Mutating a minibinder against a bacterial response regulator

The target is a response regulator from Alphaproteobacteria, or possibly one domain of it: MPDPDHSGVTEMSAALRILIVEDEPLIAMDMEMMLQDAGHQVVGEATTVFEVKRLLSGPQPDLACVDMQLADGSSGIDACRAILGQWPDTVVVFITANPSMIPEDFAGGHGVIPKPFSQGGFLAAIEYLCQGITDPPPDMDVPSSLQATPAFARKWQDT

The starting design is a 64-residue minibinder: YYYYYFFYYYNLLEPENQRRYLRLFEMIERLYRDGRFSRREYDYTMERLIAMMEAAYERQRRRR

A model of the two together, with the target as the first chain:
Amino acid sequence: MPDPDHSGVTEMSAALRILIVEDEPLIAMDMEMMLQDAGHQVVGEATTVFEVKRLLSGPQPDLACVDMQLADGSSGIDACRAILGQWPDTVVVFITANPSMIPEDFAGGHGVIPKPFSQGGFLAAIEYLCQGITDPPPDMDVPSSLQATPAFARKWQDT
Amino acid sequence: YYYYYFFYYYNLLEPENQRRYLRLFEMIERLYRDGRFSRREYDYTMERLIAMMEAAYERQRRRR
């Protein structure tokens, strides 16, 4: 079997290195399992902006899944800003029960996945983002489970 | 307690959801057994799991 650090399990898509920023253990475990089953690698997890900032000294992920409400009064908006400040090329997708709380400019973020999500919906959103990251433009329509932002389209329009 | 409600919804769910939630259930049990969850974290997380399973069952019913 391929090395999980660099190889997808079997599929057409490349494996992503994914950071999970989520303070609810059940949701983090759920996302990690779905991502791993799809052939991606979860390279880090954080529950607060402080923990995110500790990870910034390490390797850059391709994608960060960032919950809007985090532990210790932390905000997903602040986590997104910290991530993009250190890793401008990392794609950030917000995970939220309340998308209306995200600023109109999305704090530079690249997409929104509403909670609750089905397994199929979550993985479709991740596949769309994966294609935009690894082999743009995506060869699928934006799934209904994802609101892609203008910042995401700009990543592949400039190349 | 949680075994009863877990398996009640587990048996009502479609196979993909059965696999999904069984893996989560087993992971929560392991985290608690290994001392990585406090009793309060275990209780909260199990209650959340069962609520997610109930919501998933309601969505299955509405697709009829």

The binder's second and third helices face a target helix running from Pro25 to Asp37, where greasy side chains mix with acidic ones. The site also takes in the target's Glu24 and a separate stretch from Pro116 to Gly120. All structures and outcomes here are computed predictions, plausible but untested by experiment. Each step mutates the parent sequence, meaning the best design so far.

We begin with R48F. The binder's Arg48, on its third helix, forms a salt bridge with the target's Glu24. What is the predicted consequence for binding? Improvement. Phe48 lies against the target's Glu24, Leu26 and Ile27, although the binder's Arg20 and Phe37 lose contact with Gln119 and Pro25, respectively. This partly greasy spot may suit an uncharged residue better than arginine. R48F joins the parent sequence.

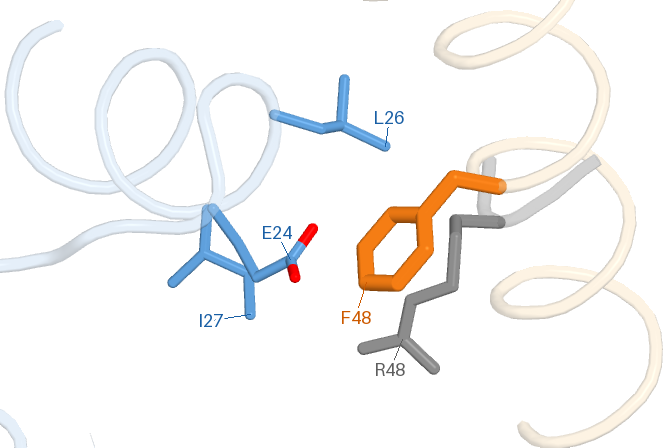
R48F beside the target's Glu24, Leu26 and Ile27, with the old side chain in gray, the new one in orange and target residues in blue. The close-ups each come from a single predicted structure, whose polar contacts are dashed; the text follows the consensus of the predictions, so the two can differ.

Next door, the binder's Leu49 rests on the target's Leu26. Is the L49K variant predicted to bind more tightly than the parent sequence? No, far less tightly. The model cannot place it on the target with confidence. Burying a charge against a leucine is the likely problem, and Leu49 stays.

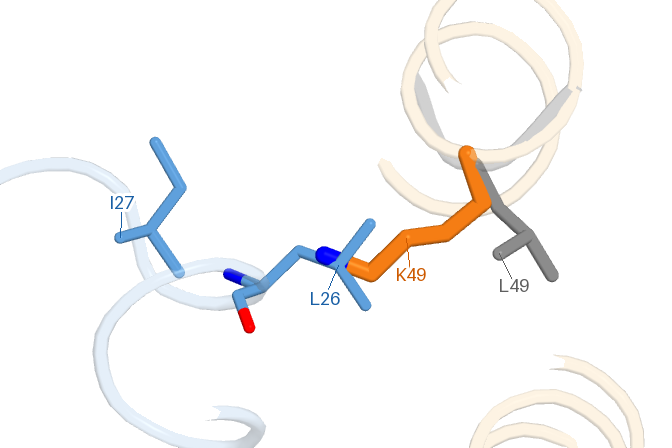
L49K, laid onto the earlier design's pose, near the target's Leu26 and Ile27.

On the binder's second helix, Glu16 touches the target's Gln119 and hydrogen-bonds to the backbone of Gln119 and Gly120. How does E16K affect predicted binding? Negatively. No reliable pose emerges. Those target residues start a helix, where exposed backbone NH groups tend to welcome a negative charge and disfavor a positive one. The mutation is dropped.

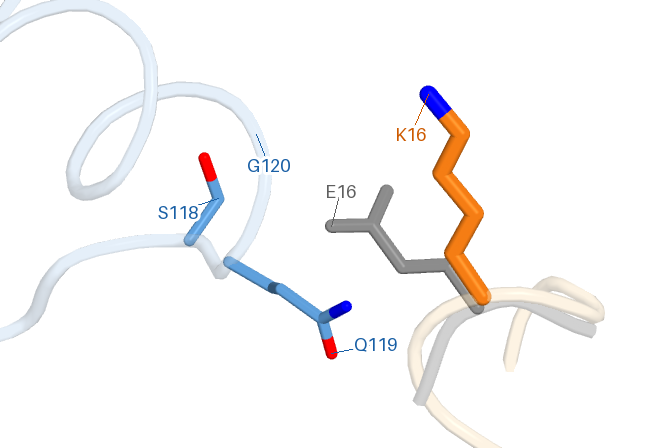
E16K beside the target's Ser118, Gln119 and Gly120.

F48A removes the binder ring that lies against the target's Glu24, Leu26 and Ile27. How would you characterize the modelled binding? Essentially unchanged. Ala48 only grazes Leu26, which suggests that the earlier gain owed more to removing arginine than to adding a ring. The parent sequence keeps Phe48.

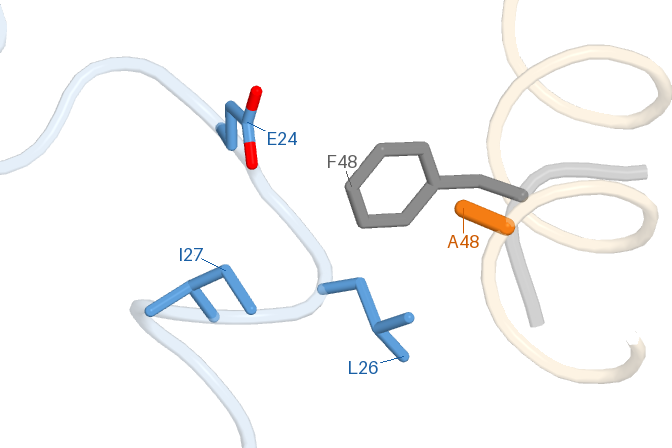
F48A near the target's Glu24, Leu26 and Ile27.

E16R again replaces the binder glutamate that bonds to the target's backbone at Gln119 and Gly120. Is it expected to undermine what the parent sequence does well? Yes, it is. As with lysine, the binding pose becomes uncertain, supporting the idea that a long, positive side chain is unwelcome here. Glu16 remains.

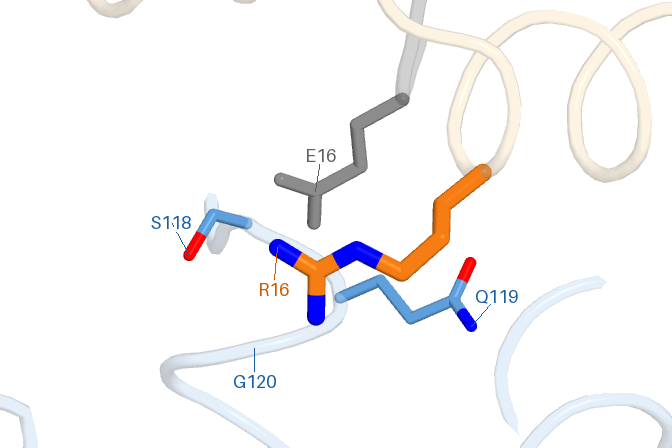
E16R beside the target's Ser118, Gln119 and Gly120.

Thr45, on the binder's third helix, sits against the target's Leu26. What verdict sums up the predicted effect of T45N on binding? Improvement. Asn45 makes only glancing contact with the target's Pro25 and Leu26, so the contacts do not explain the gain. T45N is carried forward.

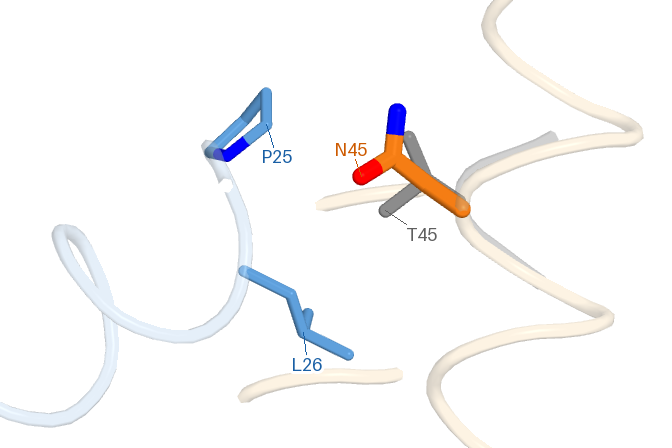
T45N near the target's Pro25 and Leu26.

In the updated parent sequence, Glu16 touches the target's Gln119 and hydrogen-bonds to the Gly120 backbone. Does E16I give tighter predicted binding? No, about as tight. Ile16 keeps the Gln119 contact without the hydrogen bond. That bond seems dispensable, so lysine and arginine probably suffered more for what they introduced than for what they removed. Glu16 is retained.

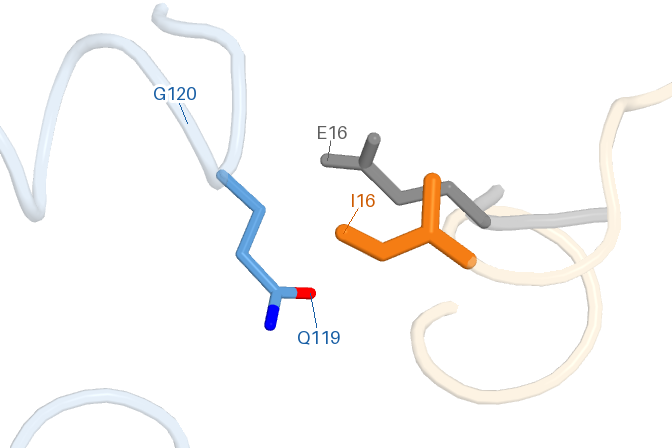
E16I beside the target's Gln119 and Gly120.

The binder's Leu24, on its second helix, nestles among the target's Leu26, Met29, Asp30 and Met33. How is modelled binding affected by L24F? Negatively, and by a wide margin. The variant has no convincing pose. Phenylalanine is hydrophobic too, but its rigid ring is probably too bulky for this snug space, and Leu24 stays.

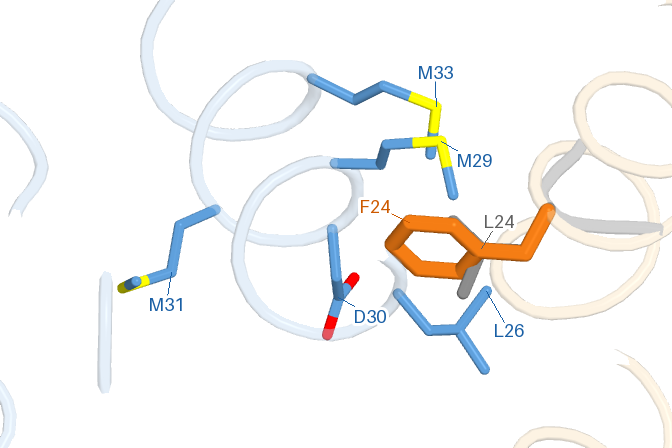
L24F, laid onto the earlier design's pose, among the target's Leu26, Met29, Asp30, Met31 and Met33.

Tyr44, on the binder's third helix, leans on the target's Glu24 and hydrogen-bonds to it. What best describes the predicted outcome of Y44L? Impaired binding. Leu44 makes no lasting contact with the target, and the binder's Phe48 loses touch with Glu24 too. Leucine has neither tyrosine's reach nor its hydroxyl, which likely accounts for the decline. Tyr44 is kept.

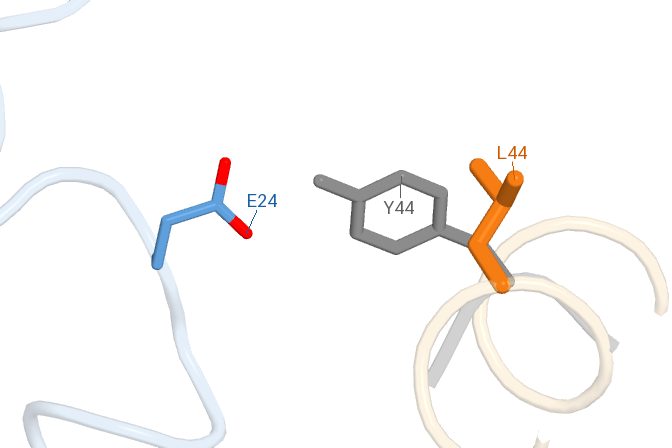
Y44L near the target's Glu24.

Arg23, on the binder's second helix, lies along the target's Met33 and forms a salt bridge with Asp37. Does R23K undermine the parent sequence's predicted binding? Yes, it does. Lys23 keeps both interactions, so the contacts alone give no explanation. Arginine's broad, flat tip may simply engage these partners better. The mutation is set aside.

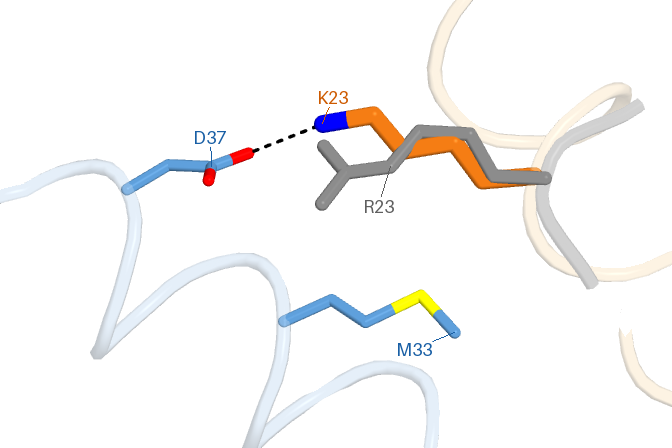
R23K beside the target's Met33 and Asp37.

The next step combines Y1N and M27R. The binder's Tyr1 sits in a loop with no stable target contact, while Met27, on the second helix, touches the target's Met29 and Met33. What happens to predicted binding? Improvement, and a large one. Asn1 also stays clear of the target. Arg27 gives up Met33, keeps Met29 and adds a salt bridge to the target's Glu32. That pairing is a plausible cause, but neither mutation is tested alone, so the credit cannot be assigned. Both enter the parent sequence.

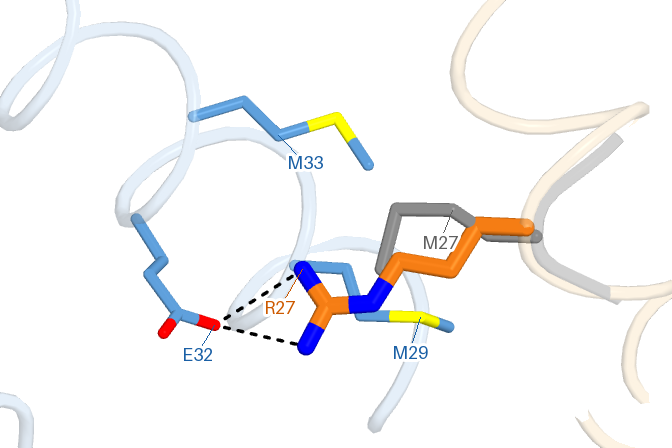
M27R beside the target's Met29, Glu32 and Met33.

E16D shortens the binder side chain that reaches the target's Gln119 and the Gly120 backbone. Is this variant expected to bind more tightly? No, about as tightly. Asp16 loses the hydrogen bond and just brushes Gln119. Like isoleucine, it points to a tolerant position so long as the charge is not positive. The parent sequence stands.

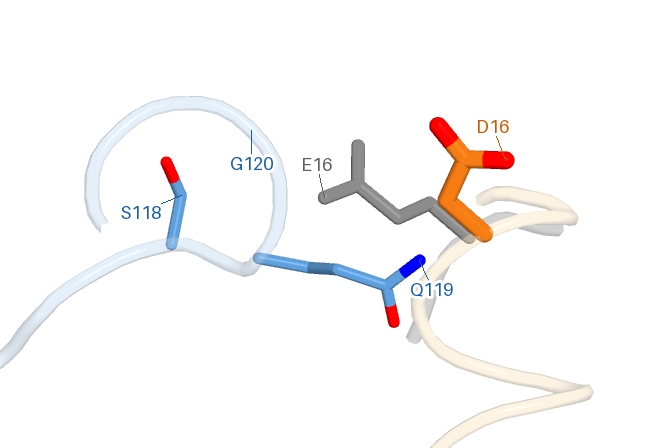
E16D near the target's Ser118, Gln119 and Gly120.

L31Y and A55V come together. Leu31, on the binder's second helix, touches the target's Met29, while Ala55, on the third, has no regular partner on the target. How does the pair affect computed binding? It doesn't, really. Tyr31 holds on to Met29, the binder's Phe37 now meets it too, and Val55 skims the target's Pro116. These spots appear to have room for larger residues without rewarding them, and neither mutation is kept.

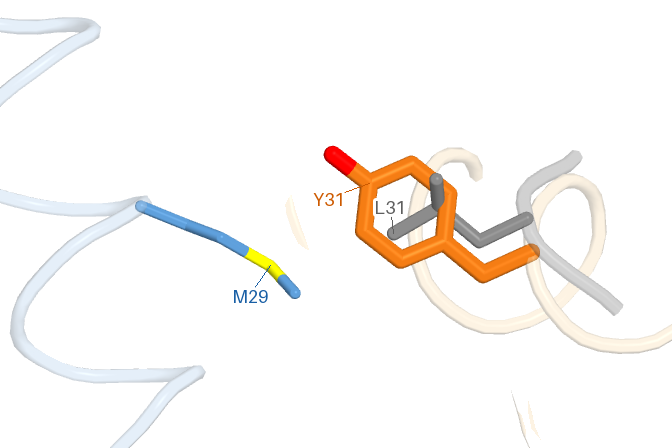
L31Y beside the target's Met29.

Leu22 lies on the binder's second helix but makes no consistent contact with the target. How would you describe predicted binding after L22I? About unchanged. Ile22 is no more involved, as one might expect from a conservative swap away from the interface. Leu22 stays.

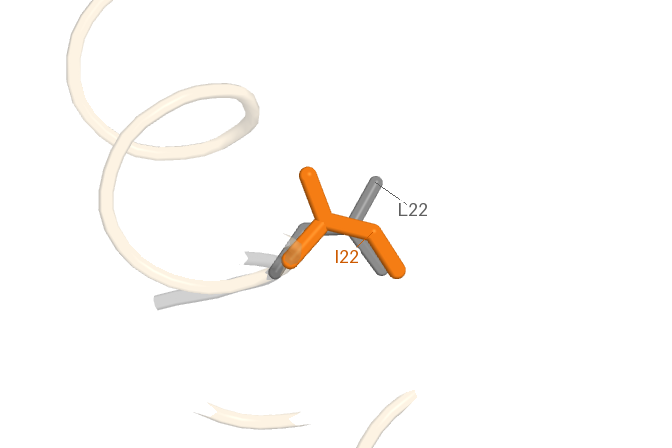
L22I, with no target residue close enough to be drawn.

Arg20, also on the binder's second helix, forms a salt bridge with the target's Asp30 and a hydrogen bond to the Phe117 backbone. Does R20Y undermine predicted binding? Yes, severely. Tyr20 hydrogen-bonds to the target's Asp30 and presses against it, Met33, Met34 and Gln119, but both original interactions are gone.

The surrounding contacts shift as well. The binder's Phe37, Met52 and Arg59 pick up the target's Pro25, Asp30 and Ser118, respectively, while its Glu16, Leu24 and Ile28 let go of Gln119, Asp30 and Leu26. The extra packing apparently cannot replace a charged link between the two parts of the site, so Arg20 is retained.

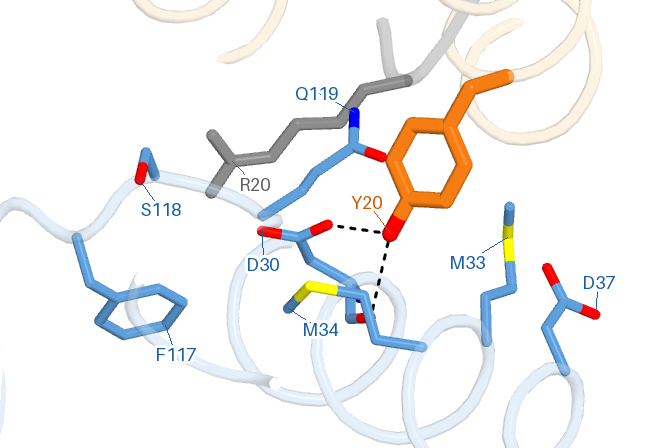
R20Y among the target's Asp30, Met33, Met34, Asp37, Phe117, Ser118 and Gln119.

Now E16D is paired with A55V. In the parent sequence, Glu16 contacts the target's Gln119 and Gly120, and Ala55 has no settled contact. What is the predicted effect on binding? None. Asp16 again grazes Gln119, while Val55 rests on the target's Pro116. Both contacts are probably too peripheral to matter much, and the mutations are left out.

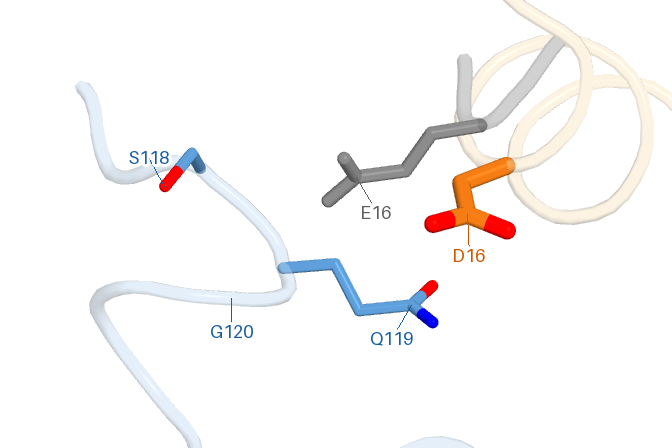
E16D near the target's Ser118, Gln119 and Gly120.

The best design carries Y1N, M27R, T45N and R48F. It has a confidently modelled interface and is predicted to bind far better than the start: NYYYYFFYYYNLLEPENQRRYLRLFERIERLYRDGRFSRREYDYNMEFLIAMMEAAYERQRRRR

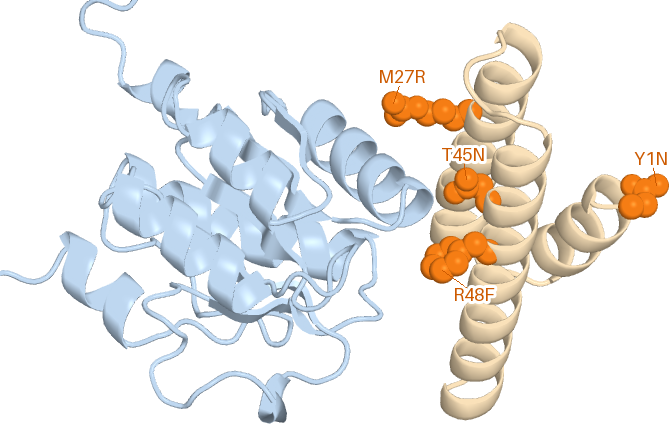
The whole final complex, with the target in pale blue, the binder in pale orange and side chains that differ from the start as orange spheres.

Against this target, the predictions favor a close-fitting hydrophobic center. The binder's Leu24 fits among the target's Leu26, Met29 and Met33, its Ile28, Leu49 and Met52 cover Leu26, and its Leu31 covers Met29. Avoid phenylalanine at binder position 24 and lysine at 49. Position 48 does better uncharged than as arginine, whether large or small, and 45 prefers asparagine to threonine for reasons that remain unclear.

Around that center, the predictions favor partners for the target's acids: the binder's Arg20 for Asp30 and the Phe117 backbone, Arg23 for Asp37, Tyr44 for Glu24 and, probably, Arg27 for Glu32. Tyrosine is a poor substitute at 20, as are lysine at 23 and leucine at 44. Positive charge is not welcome everywhere, though. Facing the target's Gln119 and Gly120, binder position 16 accepts glutamate, aspartate or isoleucine, but lysine and arginine are best avoided.